Target, the helix-turn-helix type 11 domain-containing protein from Nitritalea halalkaliphila (possibly a single domain of it): MPMELFLQIERIKFLNQLLLQENTGPPEALAARLGISRSKLYAILEELRDIGLEIQYSRRRQTFYFQEGSRLQLEVHIRIIKKNRASA

Starting antibody Fv: VH: QVQLVESGGVVVQPGGSLRLSCAASGFTFSSYEMHWVRQAPGKGLEWVSLIRGRTGIRHYSDSVKGRFTISRDNSKNSLYLQMNSLRTEDTALYYCAKLDMLNIPDYPDIAWGQGTLVTVSS VL: QSVLTQPPSASGTPGQRVTISCSGSSAKFGRRHINWYQHLPGTAPKLLIYSDDERASGVPDRFSGSKSGTSASLAISGLQSEDEADYYCAANYNTNRVVFGGGTKLTVL

In silico complex, binder last:
């Protein structure tokens, strides 16, 4: 369960890095690098478009890329917060 | 192979309502955004609305916002357009369309239906 | 308003080369990909060109597209009588809508 959540977070971080670098490769290669199917890749790309990220594909450069000045900045901070027993 | 078939276009009076349907086949319908596009007599193509495949988020042109509602039923491979408060300027041939295209193998082609005619007149 | 401007008409004789322009009114269209559609009376629109210059499946190589800055062009070489149709350019304005040009009626003389 927690491993699956962190896997999803790392997948989105890696995808975003590749998009920003314009170095995703074609859909088959990108899906393989992400460890997912092409169908799942297309679903993720549609979800990113739904939050306003304009993502297109360049055949000549063989990469997906952000079209126009939209970017995704993803920061994840996880901290264990323990309750103070004296406050109970 | 991708096929889209619209239905439901009829003559209606101004202020009336009408629901259009589109049956889709030949692709994984639930994975792709779908569009309505219309053409009024003697005019060009006008984009009307889209709905996302998986999220179902909807967008509308300014000319129809608040009056039209796009929807889909992925279990029936069907797209719908509910048109309310119809005006004479809504008279048009309405097309169902899949407008996504990438230059890669096995990506489903762009496809249009043949259109269904809506006439809004007294 | 159309933010994509096309000439309302074009004409040529069989065998000629004809071009149809599509000009964006905003610099934002310089980075947008343009599709071209052929619309024959009584039929569904047909994709000719996508991503500025890629021919759709089954489209003859006498159709070609190009784009420079905010201006795109459809070229038809070896013009034939069946090419008489309306032609539209289109682009995504953003992820939330599509914009069509006003259309060009091509007459084959």
């Amino acid at each position: 369960m927690p491993m699956e959540l962190f896997l999803q977070i790392e997948r989105i971080k890696f995808l975003n890095q590749l998009l920003l670098q314009e170095n995703t490769g074609p859909p088959e290669a990108l899906a393989a690098r992400l460890g997912i199917s092409r169908s799942k890749l297309y679903a993720i790309l549609e979800e990113l478009r739904d939050i306003g990220l304009e993502i297109q594909y360049s055949r000549r450069r063989q990469t997906f890329y952000f079209q126009e000045g939209s970017r995704l900045q993803l920061e994840v901070h996880i901290r264990i917060i323990k309750k103070n027993r004296a406050s109970a | 192979q991708v096929q889209l078939v619209e239905s439901g276009g009829v003559v209606v009076q101004p202020g009336g309502s009408l629901r259009l349907s589109c049956a889709a086949s030949g692709f994984t319908f639930s994975s792709y955004e779908m569009h309505w596009v219309r053409q009024a007599p003697g005019k060009g193509l006008e984009w009307v609305s889209l709905i996302r495949g998986r999220t179902g988020i909807r967008h509308y042109s300014d000319s129809v916002k608040g009056r039209f509602t796009i929807s889909r039923d992925n279990s029936k491979n069907s797209l719908y357009l509910q048109m309310n408060s119809l005006r004479t300027e809504d008279t048009a041939l309405y097309y169902c369309a899949k407008l996504d295209m990438l230059n890669i193998p096995d990506y489903p082609d762009i496809a249009w239906g043949q259109g269904t005619l809506v006439t809004v007149s007294s | 308003q159309s933010v994509l401007t096309q000439p309302p008409s074009a004409s040529g004789t069989p065998g000629q080369r004809v071009t149809i322009s599509c000009s964006g009114s905003s610099a934002k269209f310089g980075r947008r990909h343009i599709n071209w559609y052929q619309h024959l009376p009584g039929t569904a629109p047909k994709l000719l060109i996508y991503s500025d210059d890629e021919r759709a499946s089954g489209v003859p190589d006498r159709f070609s597209g190009s784009k420079s800055g905010t201006s795109a062009s459809l070229a038809i070489s070896g013009l034939q009588s069946e090419d008489e149709a309306d032609y539209y350019c289109a682009a995504n304005y953003n992820t939330n809508r599509v914009v069509f040009g006003g259309g060009t009626k091509l007459t084959v003389l």

The site spanned a target helix carrying Y42, A43, E46, R49 and D50, and the strands and loops from E54 to Q67. Heavy-chain CDR-H2 and CDR-H3 lay against the helix, while the light chain met mainly the strands and loops. All structures and binding changes here were predicted, not measured. Numbering is sequential along each chain, and residues without a chain label are the target's. Each round started from the best design so far, the parent.

Round 1 checked heavy-chain R54->Y/I104->T in silico; it looked like a large upgrade and became the parent. In CDR-H2, the tyrosine kept the arginine's packing on A43 and added a backbone hydrogen bond to E46. In CDR-H3, the isoleucine had touched only Y42, whereas threonine hydrogen-bonded to it, packed on P27, Y57 and F64, and bonded through its backbone to R59. A small polar side chain may suit this aromatic patch, though neither mutation was tested alone.

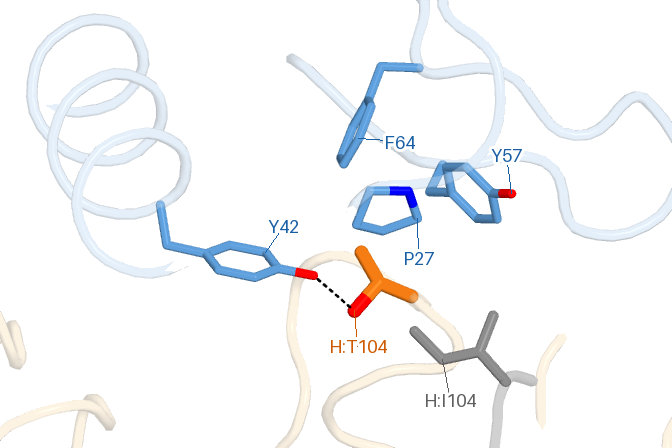
Heavy-chain I104->T by target P27, Y42, Y57 and F64, with the old side chain gray (overlaid on the new pose), the new one orange and the target blue. Only one of the repeated predictions is pictured each time, with dashes for its possible hydrogen bonds; a bond that most other predictions lack is treated as absent in the text.

In round 2, heavy-chain P105->L/D106->T was predicted to bind less strongly than the parent. The proline had packed on P27 and Y57, and the aspartate had formed a salt bridge with R38 and a hydrogen bond to Y42. Both replacements merely grazed R59, suggesting that this part of CDR-H3 needed its rigidity, its charge or both.

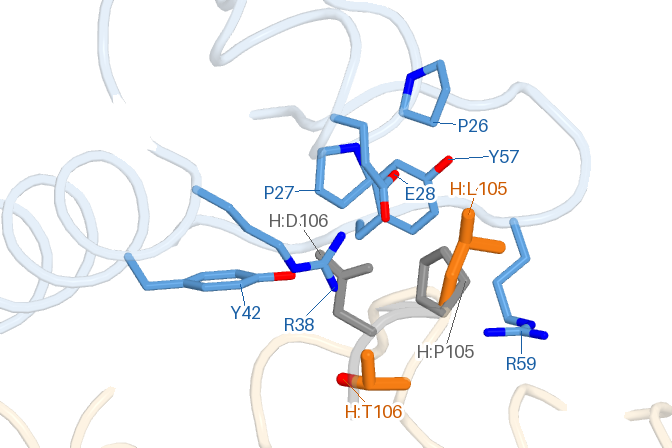
Heavy-chain P105->L/D106->T with target P27, R38, Y42, Y57 and R59.

For round 3, heavy-chain L102->G/Y107->L, the binding outlook was strongly negative. Glycine kept the backbone pairing with Y57 but lost the leucine's packing on Y42 and R49. The new leucine lay on R59, whereas the tyrosine had lain on Y42. Other CDR-H3 hydrogen bonds vanished, so these side chains probably helped seat the loop.

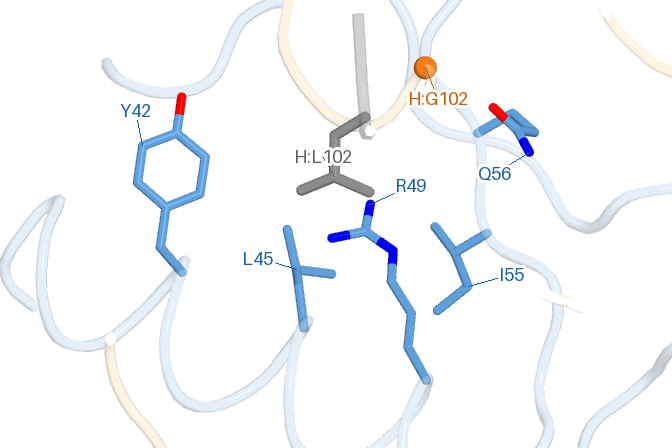
Heavy-chain L102->G with target Y42, R49 and I55.

Round 4 introduced heavy-chain E33->N/Y107->T, and the modelled grip was far looser. The CDR-H1 glutamate had formed a salt bridge with R49; neutral asparagine only brushed D50. Threonine still packed on Y42 as the tyrosine had, making the lost charge a plausible but unproven cause.

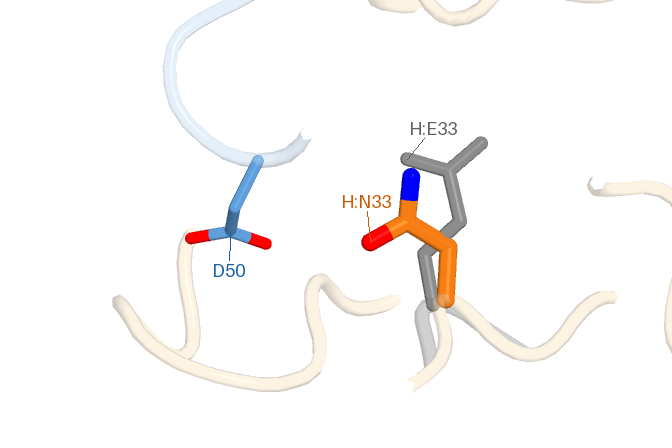
Heavy-chain E33->N near target D50, with the old binder overlaid on the new pose.

With heavy-chain Y54->T/P105->L in round 5, predicted binding deteriorated sharply. Threonine retained the tyrosine's contacts with A43 and E46. Leucine again lost the proline's packing on P27 and Y57, making only a backbone hydrogen bond to R59. The contacts did not fully explain so large a drop.

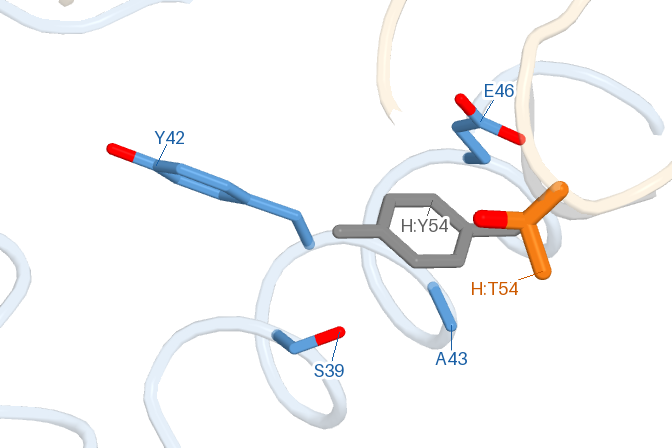
Heavy-chain Y54->T with target S39, Y42, A43 and E46.

When round 6 introduced heavy-chain Y54->V/light-chain R31->L, computed binding declined. Valine preserved the tyrosine's contacts and also packed on E46. In CDR-L1, leucine kept a backbone hydrogen bond to Q67 but lost the arginine's packing and side-chain bond there, which may have favored a long polar residue.

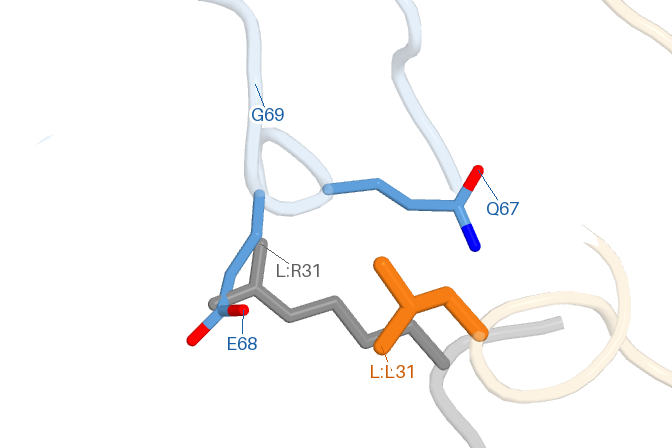
Light-chain R31->L with target Q67 and E68.

Round 7 checked heavy-chain L102->A/light-chain E54->Q in silico; it looked like a large downgrade. Alanine lost both the leucine's packing and its backbone pairing with Y57, and neighboring CDR-H3 hydrogen bonds disappeared. The CDR-L2 glutamate had only grazed R59, and glutamine made no lasting contact, so the shortened heavy-chain residue seemed the likelier cause.

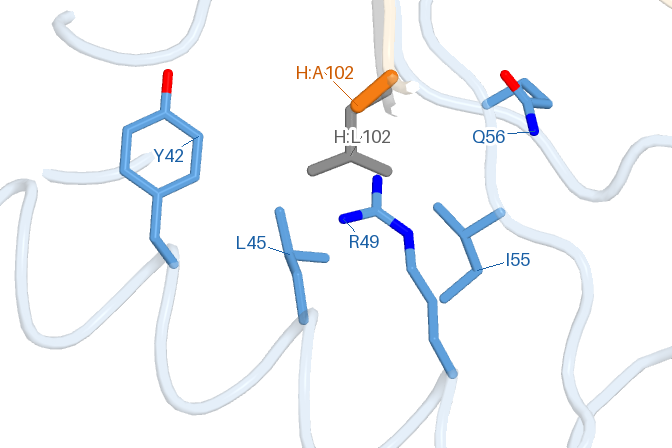
Heavy-chain L102->A with target Y42, R49, I55 and Q56.

In round 8, light-chain H33->D/N94->T/T95->S was predicted to bind about as strongly as the parent, which was retained. Aspartate gave up the histidine's packing on Q56 and hydrogen bonds to Y57 and Y65. Light-chain position 94 stayed marginal to E54. The CDR-L3 serine remained on R49 and gained hydrogen bonds to the L53 and I55 backbone, perhaps offsetting the losses.

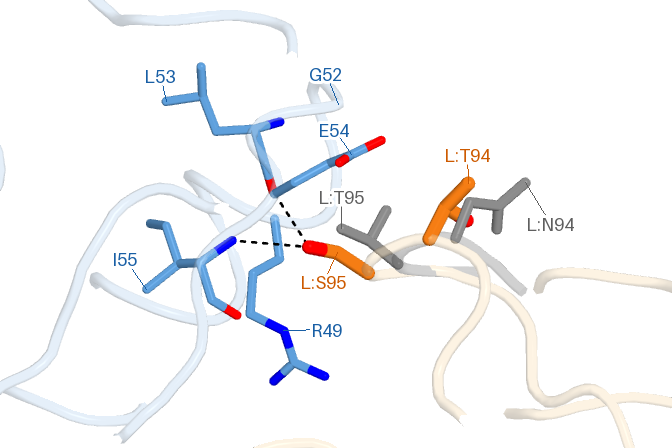
Light-chain N94->T/T95->S with target R49, L53, E54 and I55.

For round 9, heavy-chain N103->W/light-chain T95->E, the binding outlook was negative. Tryptophan traded the asparagine's hydrogen bonds with Y57 and R59 for packing on Y42, and the adjacent backbone pairing with Y57 broke. Glutamate replaced the threonine's hydrogen bond to R49 with a salt bridge, but heavy-chain E33 lost its own. The new contacts apparently did not repay those losses.

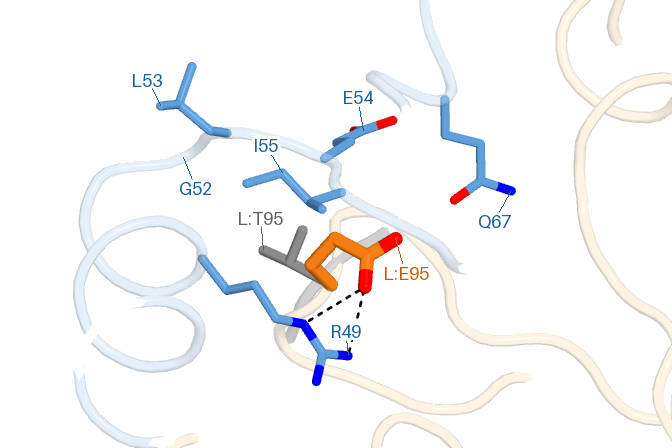
Light-chain T95->E with target R49 and E54.

Round 10 introduced heavy-chain E33->K/G53->D/light-chain D53->T, and the modelled grip was far looser. No reliable pose emerged, leaving any explanation tentative. Lysine reversed the charge that had paired with R49, and aspartate put an acid where glycine had hydrogen-bonded to E46, so both risked repulsion. Light-chain D53 had made no persistent contact.

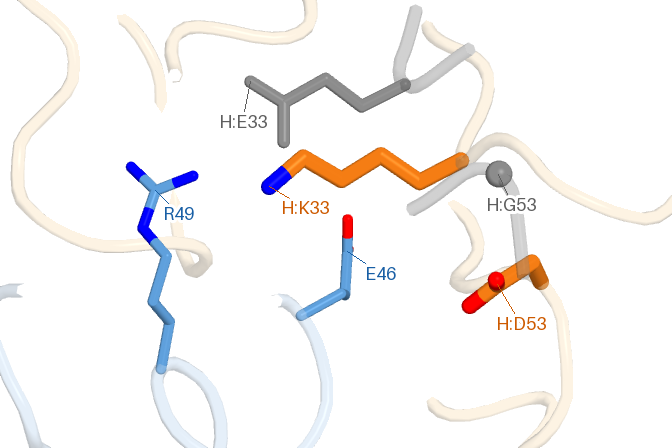
Heavy-chain E33->K/G53->D with target E46 and R49.

With heavy-chain M101->F/L102->I/light-chain N92->F in round 11, predicted binding deteriorated. The heavy-chain phenylalanine lost the methionine's backbone bond to Q56. Isoleucine packed on R49 and F64 but lost Y42 and the Y57 pairing, suggesting that shape mattered as well as hydrophobicity. Light-chain position 92 remained peripheral.

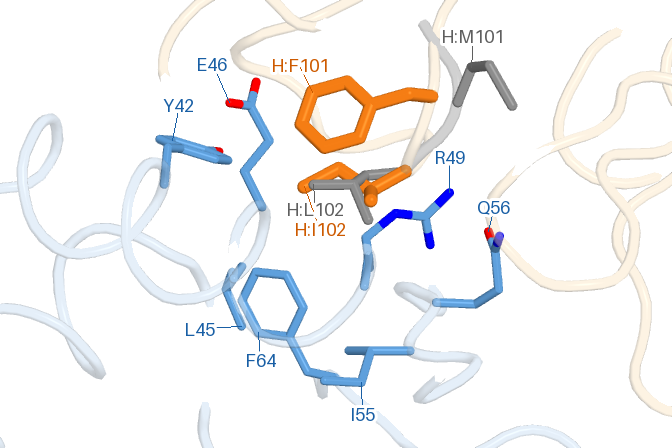
Heavy-chain M101->F/L102->I with target Y42, R49, Q56 and F64.

When round 12 introduced heavy-chain G53->E/Y54->F, computed binding declined. Phenylalanine kept the tyrosine's contacts and added packing on Y42 and E46. Glutamate lost the glycine's backbone bond and placed a negative charge beside E46, the more evident liability.

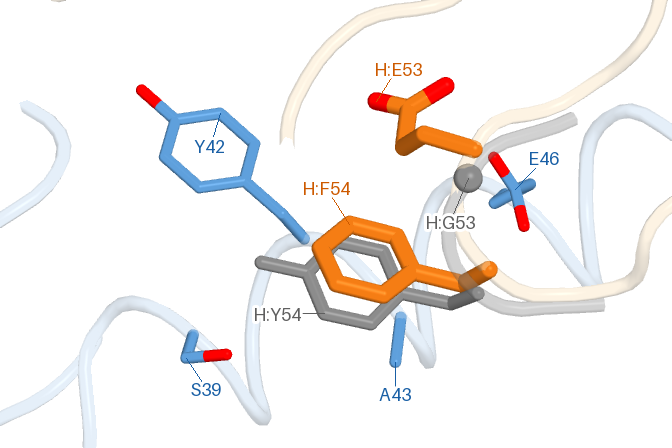
Heavy-chain G53->E/Y54->F with target Y42, A43 and E46.

Round 13 checked heavy-chain I57->K/light-chain T95->S in silico; it looked like an upgrade and became the parent. Lysine packed on D50 as isoleucine had, possibly with better charge complementarity, although no salt bridge appeared. Serine exchanged the threonine's hydrogen bond to the R49 backbone for bonds to the L53 and E54 backbone. It had also reached L53 in round 8, but its separate contribution remained unknown.

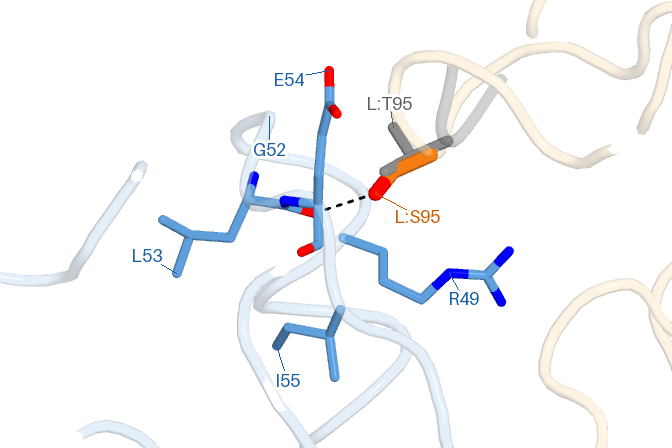
Light-chain T95->S with target R49, L53 and E54.

In round 14, light-chain N94->I/N96->S was predicted to bind less strongly than the new parent. Isoleucine packed on R49, giving up the packing and backbone bond that asparagine now made with E54. Serine lost the other asparagine's faint contacts around R49. This stretch of CDR-L3 may have fitted the charged surface better with its amides.

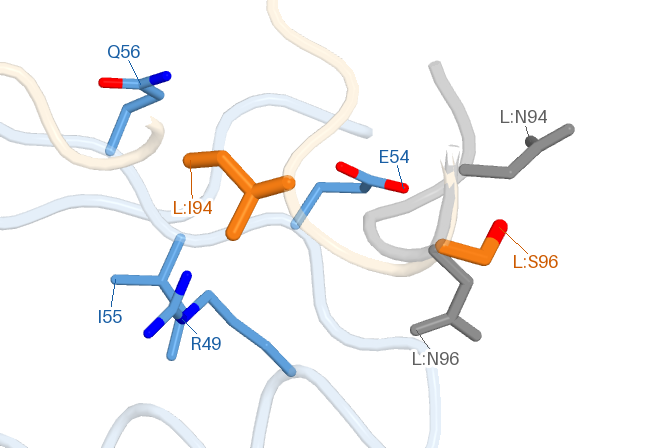
Light-chain N94->I/N96->S with target R49 and E54, with the old binder overlaid on the new pose.

For round 15, heavy-chain L102->Q/light-chain H33->L, the binding outlook was negative. Glutamine kept R49 and the Y57 pairing but lost packing on Y42 and F64. The light-chain leucine still touched Q56, without any of the histidine's hydrogen bonds. Each swap plausibly put the wrong polarity in its place.

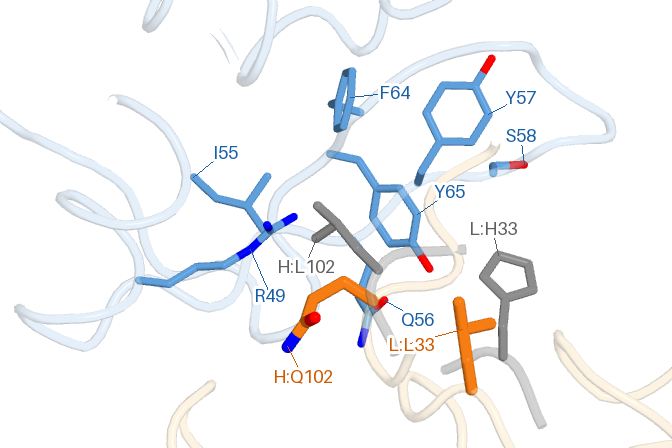
Heavy-chain L102->Q/light-chain H33->L with target R49, Q56, Y57, F64 and Y65.

Round 16 introduced heavy-chain P108->D/light-chain N92->P/V98->L; the modelled grip was tighter, and all three were kept. Aspartate formed a salt bridge with R59 where proline had made no steady contact. Light-chain position 92 remained marginal and position 98 stayed off the target. The bridge was the most direct explanation, though the light-chain mutations might have helped shape CDR-L3.

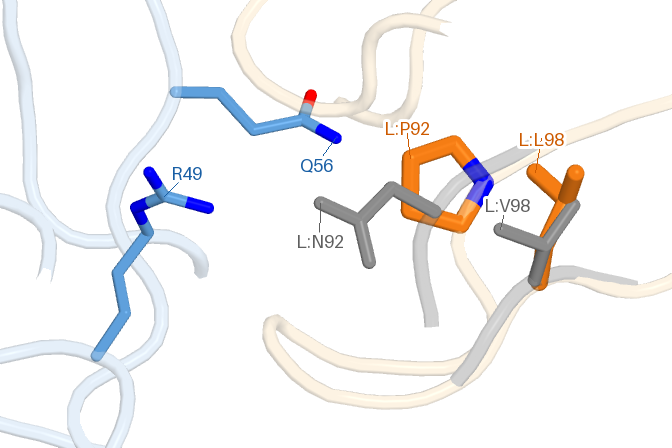
Light-chain N92->P/V98->L with target R49 and Q56.

The best design combined rounds 1, 13 and 16, and was predicted to bind far better than the start, with a confidently modelled interface: VH: QVQLVESGGVVVQPGGSLRLSCAASGFTFSSYEMHWVRQAPGKGLEWVSLIRGYTGKRHYSDSVKGRFTISRDNSKNSLYLQMNSLRTEDTALYYCAKLDMLNTPDYDDIAWGQGTLVTVSS VL: QSVLTQPPSASGTPGQRVTISCSGSSAKFGRRHINWYQHLPGTAPKLLIYSDDERASGVPDRFSGSKSGTSASLAISGLQSEDEADYYCAAPYNSNRLVFGGGTKLTVL

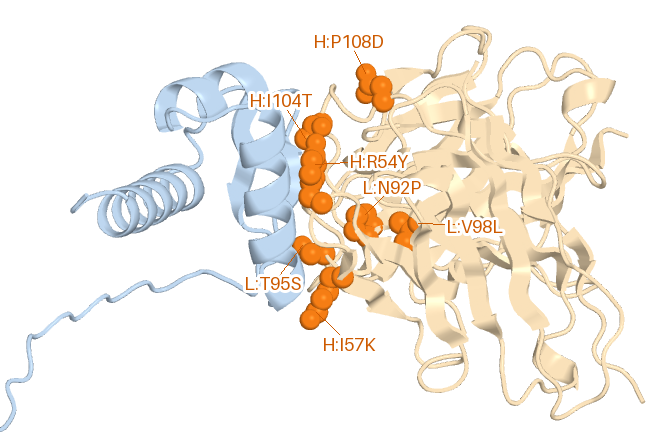
The final complex, with the target pale blue, the binder pale orange and the mutated side chains as orange spheres.

Because mutations came in groups, the preferences at single positions are inferences. The predictions favored a CDR-H3 fitted against target Y42 and Y57: heavy-chain L102 and P105 for packing, N103 and T104 for hydrogen bonds, and M101 and Y107 at the flanks. They favored acids facing the target's arginines, with heavy-chain E33 at R49, D106 at R38 and D108 at R59. Along the helix's E46 and D50, they favored heavy-chain G53, an aromatic Y54 and basic R52 and K57. Polar light-chain R31, H33, N94 and S95 suited the strands and nearby loops, largely through hydrogen bonds involving backbone atoms.

The predictions argued against replacing heavy-chain L102 with a smaller, beta-branched or polar residue, removing the charge at heavy-chain E33, placing an acid at heavy-chain position 53, or trading the CDR-H3 hydrogen bonds for aromatic bulk.